Biochemist: The target is the bacterial protein AhpF, possibly just one domain of it, and the binder is a 75-residue minibinder.

Target sequence: MIQIDVPGFGELRLSHLVMDYNGTMACDGRLIDGVEALVRKVAQDLEVHVVTADTFGRVAQAVEGLPVSLHILGRKAQDLAKKEYVTTLGTSAVVSMGNGRNDGPMLKASRLGIALVQDEGASVTTLVSADIVCKEISHALALLLNPERLVATLRT

Starting binder: HKLSPEERAKIARKLAEYMPKMEKWLEWLEQMYAEALENGESPDSPEAKEIAQVIEDNLQSMRAYREKQMRRLAQ

What is the site like?

Structural biologist: Two binder helices lie across the target's strand from Ser69 to Leu73, its helix around Tyr85, and loops bearing Phe56, Arg75 and Lys76. All structures and changes in binding here are predictions, not measurements.

Biochemist: What does p.Lys21Leu + p.Trp25Phe + p.Glu50Gln do to the binder?

Structural biologist: Lys21 touches target Leu89 and hydrogen-bonds to its backbone, Trp25 rests on target Leu73, Ala81, Glu84 and Tyr85, and Glu50 forms a salt bridge with target Arg75. The variant ranks lower than the start, with no reliable pose. A smaller ring and a lost charge pair may both contribute.

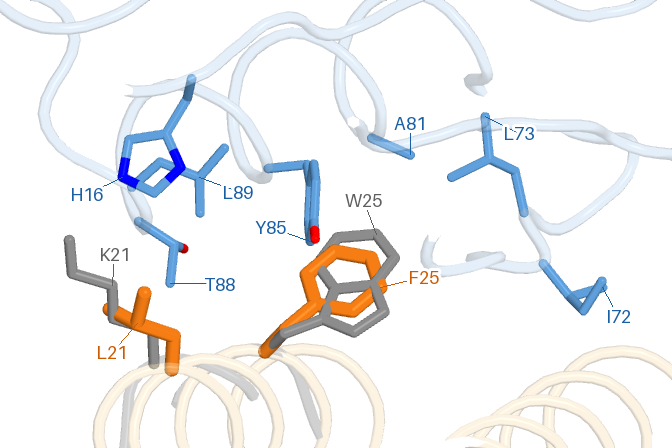
Binder p.Trp25Phe + p.Lys21Leu near target Leu73, Tyr85 and Leu89, with old side chains gray, new ones orange and target residues blue. The close-ups each come from a single predicted structure, whose polar contacts are dashed; the discussion ignores those that don't recur across predictions.

Biochemist: And p.Lys21Glu + p.Glu47Leu + p.Asn58Asp?

Structural biologist: Lys21 meets target Leu89, binder Glu47 pairs with target Lys76, and Asn58 hydrogen-bonds to the backbone of target Ile72. The predicted loss is large, and the placement uncertain. Leucine cannot form a salt bridge, and aspartate lacks asparagine's hydrogen-bond donor, so either could be responsible.

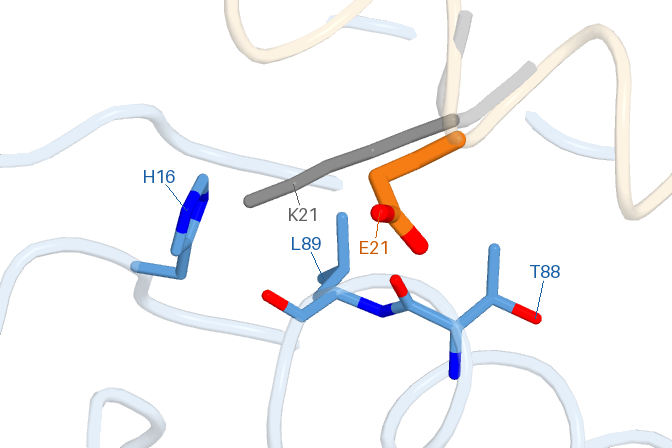
Binder p.Lys21Glu, overlaid on the earlier pose, near target His16, Thr88 and Leu89.

Biochemist: How about p.Lys10Ala + p.Met32Ile + p.Glu50Lys?

Structural biologist: Lys10 bonds to the backbone of target Gln44, Met32 has no stable contact, and Glu50 pairs with target Arg75. The calculation strongly disfavors this variant and cannot dock it confidently. Lys50 would face another positive charge, a plausible cause.

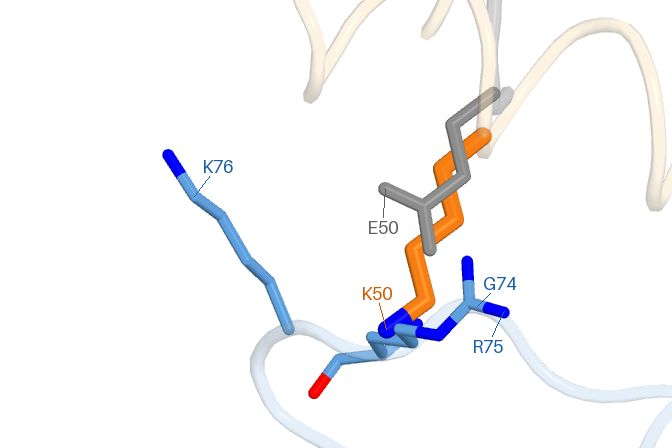
Binder p.Glu50Lys, overlaid on the earlier pose, near target Arg75 and Lys76.

Biochemist: What happens with p.Trp25Glu + p.Glu47Arg + p.Lys68Leu?

Structural biologist: Trp25 lies against the target's helix, binder Glu47 pairs with target Lys76, and Lys68 grazes target Leu66 and Pro67. Predicted binding is much weaker, with no trustworthy pose. Glu25 would replace a broad ring with an acid beside target Glu84, while Arg47 could repel target Lys76.

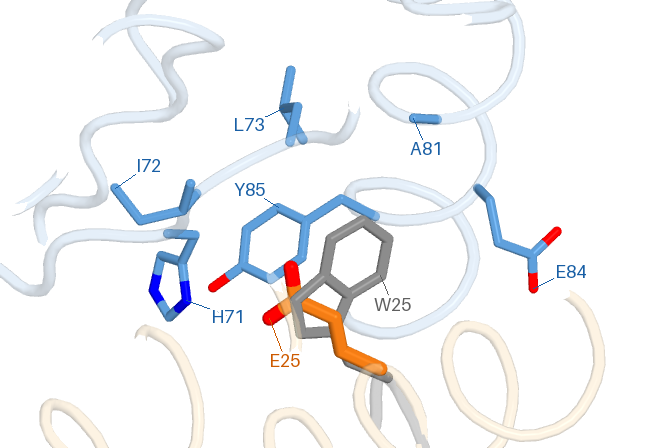
Binder p.Trp25Glu, overlaid on the earlier pose, near target Leu73, Glu84 and Tyr85.

Biochemist: And p.Tyr18Glu + p.Glu47Tyr + p.Glu50Lys?

Structural biologist: Tyr18 contacts target His49, Ser69 and His71, hydrogen-bonding to the last, and the binder's two glutamates pair with target Lys76 and Arg75. This is far inferior by the score, and its pose is unresolved. Removing both acids opposite that basic loop probably hurts.

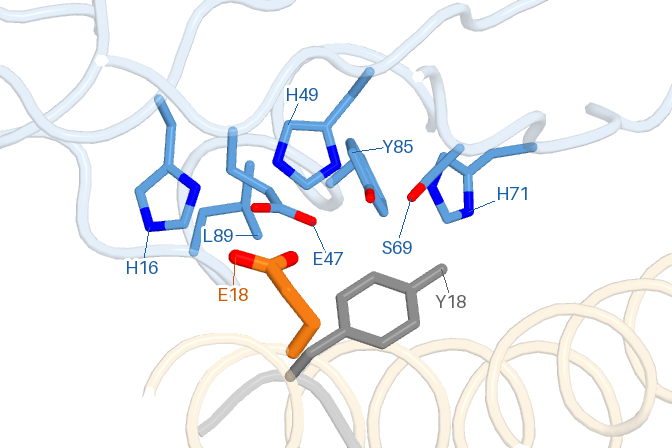
Binder p.Tyr18Glu, overlaid on the earlier pose, near target Glu47, His49 and His71.

Biochemist: What of p.Lys14Arg + p.Glu17Ile + p.Glu50Ile?

Structural biologist: Lys14 brushes target Ala43 and Glu47, Glu17 just reaches target His16, and Glu50 has its bridge to target Arg75. The variant ranks far lower and has no dependable placement. With the other contacts so light, suspicion falls on losing the acid at 50.

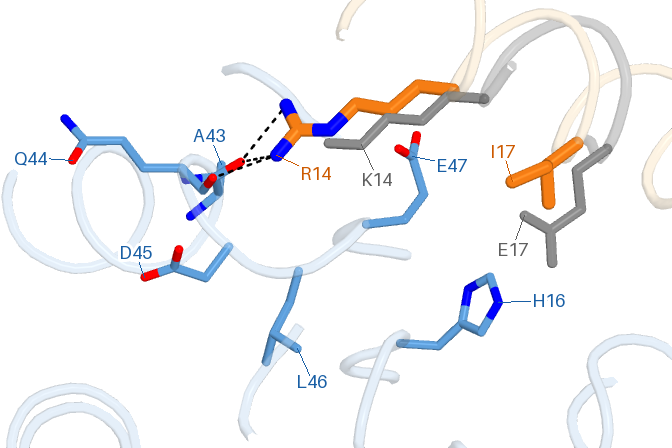
Binder p.Lys14Arg + p.Glu17Ile near target His16, Ala43 and Glu47.

Biochemist: How does p.Glu50Asn + p.Val54Ser + p.Tyr65Phe fare?

Structural biologist: Alongside Glu50's salt bridge, Val54 sits against target Leu73, and Tyr65 hydrogen-bonds to target Glu47. It is a predicted loss, without a clear pose. Each substitution removes something potentially useful: a charge, a hydrophobic surface and a hydroxyl.

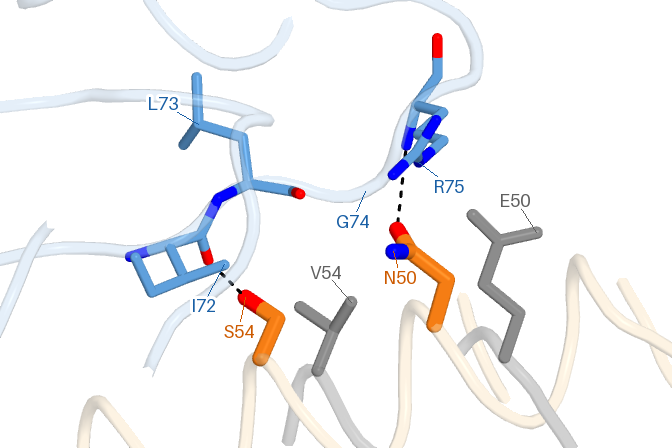
Binder p.Val54Ser + p.Glu50Asn near target Leu73 and Arg75.

Biochemist: And p.Tyr18Arg + p.Asp57Ser + p.Tyr65Val?

Structural biologist: Tyr18 lies by target His49 and His71, Asp57 touches target Phe56 and Ile72, and Tyr65 bonds to target Glu47. The calculation heavily disfavors it and leaves the pose in doubt. Arginine may fit poorly by the histidines, and the smaller residues at 57 and 65 may leave gaps.

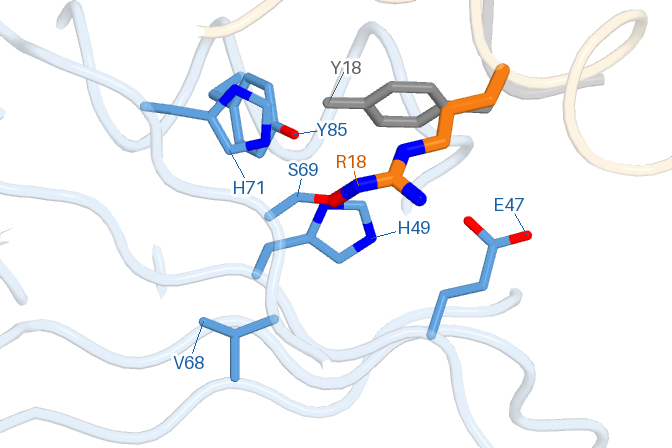
Binder p.Tyr18Arg near target His49, Ser69 and His71.

Biochemist: What about p.Lys21Asn + p.Asn58Gln + p.Ser61Leu?

Structural biologist: These residues hydrogen-bond to the target's backbone at Leu89, Ile72 and Leu70, respectively. Predicted binding is weaker, and no convincing pose emerges. Bonds to a strand need precise geometry, which the longer Gln58 may miss and Leu61's side chain cannot supply.

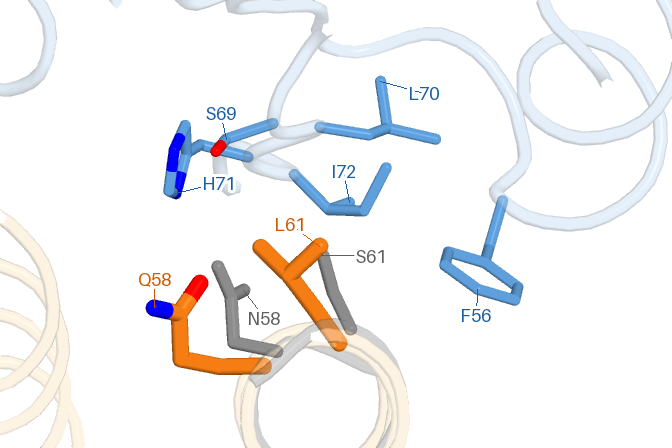
Binder p.Ser61Leu + p.Asn58Gln, overlaid on the earlier pose, near target Leu70 and Ile72.

Biochemist: And p.Lys10Arg + p.Ala12Glu + p.Tyr18Gln?

Structural biologist: Lys10 bonds to target Gln44, Ala12 has no lasting contact, and Tyr18 meets target His49, Ser69 and His71. The variant ranks higher and becomes the best design so far. Gln18 touches target Glu47, Arg10 and Glu12 hold no steady contacts, and binder Met22 loses target Tyr85. These contacts do not explain the gain, though neutral glutamine may suit position 18 better than the charged residues tried there.

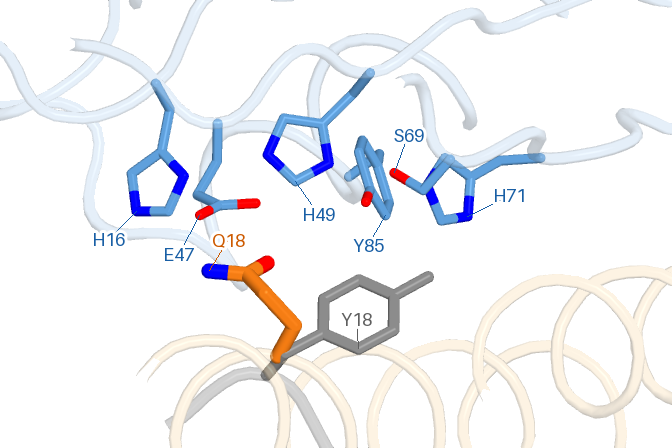
Binder p.Tyr18Gln near target Glu47, His49 and His71.

Biochemist: On that design, what does p.Val54Ser + p.Asn58Thr + p.Lys68Glu do?

Structural biologist: Val54 contacts target Leu73, while Asn58 and Lys68 bond to the target's backbone at Ile72 and Leu66. It is far inferior by the score, with no secure placement. Threonine may be too short for its bond, glutamate cannot donate one, and serine offers Leu73 little hydrophobic surface.

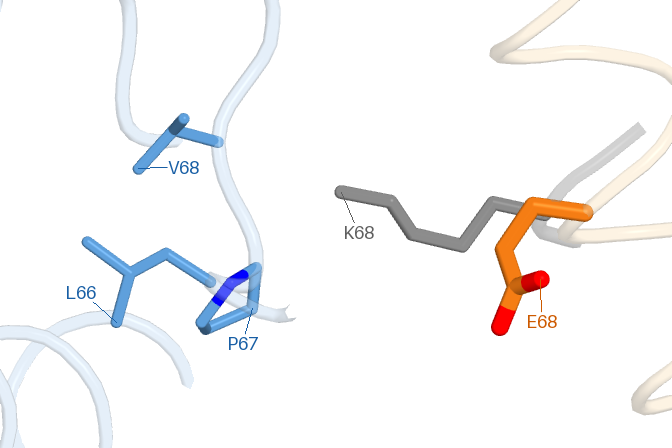
Binder p.Lys68Glu, overlaid on the earlier pose, near target Leu66, Pro67 and Val68.

Biochemist: And p.Asp57Leu + p.Asn58Phe + p.Ser61Gly?

Structural biologist: Asp57 and Ser61 touch target Phe56, and Asn58 and Ser61 bond to the target strand. A large predicted loss follows, with the pose undetermined. Neither Phe58 nor Gly61 can make those side-chain bonds, and glycine may loosen the binder's helix.

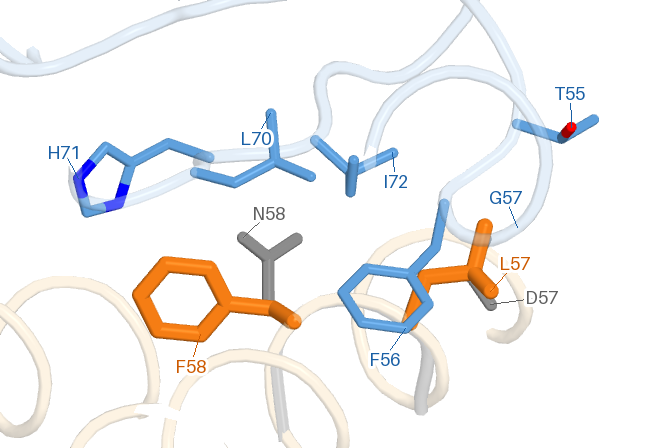
Binder p.Asp57Leu + p.Asn58Phe, overlaid on the earlier pose, near target Phe56 and Ile72.

Biochemist: How about p.Glu50Asp + p.Gln53Arg + p.Asp57Glu?

Structural biologist: Glu50 now touches target Arg75 and bonds to its backbone, Gln53 has no regular partner, and Asp57 meets target Phe56 and Ile72. Predicted binding is much stronger, making this the best design so far. Asp50 keeps those contacts and adds a salt bridge to Arg75, while Glu57 also reaches target Thr55 and the backbone of Phe56. Better-matched acid lengths probably help, although Arg53 puts a like charge near Arg75 and no substitution is tested alone.

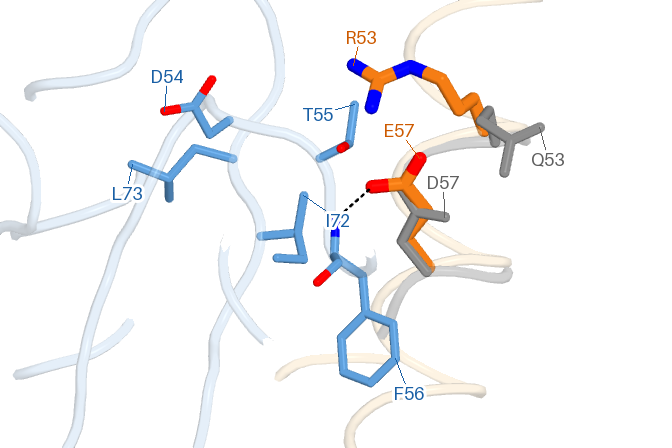
Binder p.Asp57Glu + p.Gln53Arg near target Thr55, Phe56 and Ile72.

Biochemist: Building on that, p.Lys21Arg + p.Asn58Ser + p.Tyr65Phe?

Structural biologist: Here Lys21 bonds to target His16 and touches Leu89, Asn58 holds the backbone of target Ile72, and Tyr65 rests on target Ser69. It ranks far lower, lacking a credible pose. The other changes are conservative, so serine falling short of the strand is a reasonable guess.

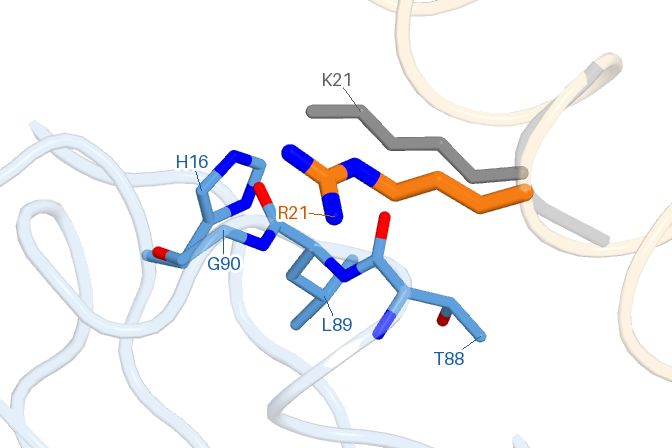
Binder p.Lys21Arg, overlaid on the earlier pose, near target His16 and Leu89.

Biochemist: And p.Pro20Val + p.Lys21Ile + p.Asn39Gly?

Structural biologist: Only Lys21 has steady contacts, with target His16 and Leu89. The calculation favors this variant, now the best design so far. Ile21 gives up the hydrogen bond and nestles against target Tyr85 and Leu89, where its branched shape may fit well. Val20 and Gly39 have no stable target contacts, but replacing proline could steady the binder's helix.

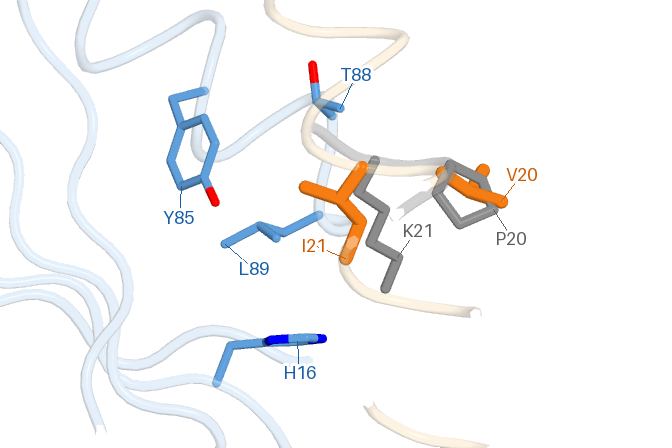
Binder p.Lys21Ile + p.Pro20Val near target Tyr85, Thr88 and Leu89.

Biochemist: From there, what does p.Ile21Leu + p.Asp50Gly + p.Glu57Leu do?

Structural biologist: Ile21 touches target Tyr85 and Leu89, Asp50 grips target Arg75, and Glu57 bonds to the backbone of target Phe56. The result is a large predicted loss. Leu21 trades Tyr85 for target Thr88, Gly50 loses contact, and Leu57 keeps target Thr55 and Ile72 but not Phe56. Binder Gln60 and Ser61 also leave Phe56, and Gln18 loses a bond to Tyr85, although Tyr65 gains one to target Glu47. The two acids likely help seat the second helix.

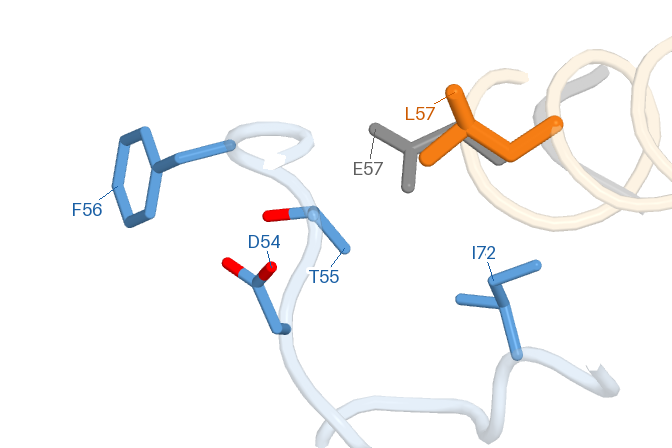
Binder p.Glu57Leu near target Thr55, Phe56 and Ile72.

Biochemist: And p.Trp28Lys + p.Asp50Trp + p.Asn58Tyr?

Structural biologist: Trp28 covers target Leu80, Ala81 and Glu84, Asp50 pairs with target Arg75, and Asn58 bonds to target Ile72. The variant is strongly disfavored by the calculation and cannot be placed reliably. It strips a ring from the target's helix and puts bulky ones where small polar groups sat, probably crowding the interface.

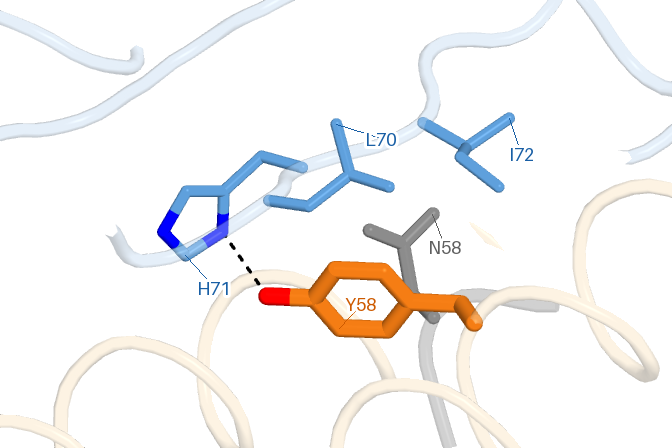
Binder p.Asn58Tyr near target Leu70, His71 and Ile72.

Biochemist: Which design is best overall?

Structural biologist: The one carrying p.Lys10Arg + p.Ala12Glu + p.Tyr18Gln + p.Pro20Val + p.Lys21Ile + p.Asn39Gly + p.Glu50Asp + p.Gln53Arg + p.Asp57Glu. It ranks far higher than the start, with a confidently predicted interface.

Final binder: HKLSPEERARIERKLAEQMVIMEKWLEWLEQMYAEALEGGESPDSPEAKDIARVIEENLQSMRAYREKQMRRLAQ

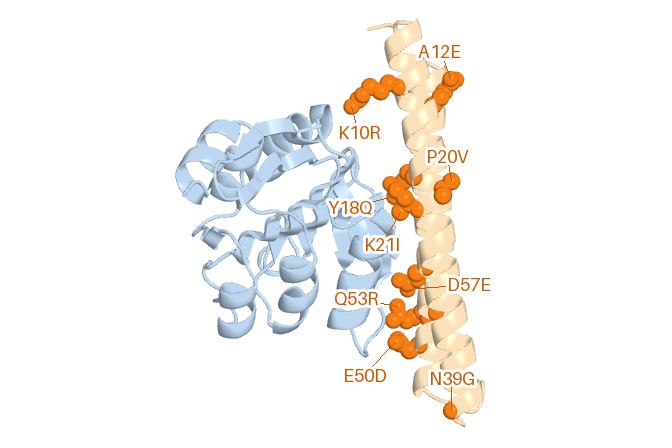
The final complex, with the target pale blue, the binder pale orange and side chains that differ from the start as orange spheres.

Biochemist: So what does this target want from a binder?

Structural biologist: On the first helix, the predictions favor Trp25 and Trp28 against the target's helix, Ile21 against target Tyr85 and Leu89, and neutral Gln18, which ends up bonding to target Ser69 and Tyr85. On the second, they favor acids at 47 and 50 facing target Lys76 and Arg75, hydrophobic Val54 on target Leu73, and Glu57 at target Phe56. Small polar Asn58 and Ser61 bond to the target strand's backbone.

They argue against removing those acids, shrinking the tryptophans, putting a charge at 18, or replacing Asn58, since every variant that does so ranks lower. The substitutions all come in groups, so each single-position preference remains an inference.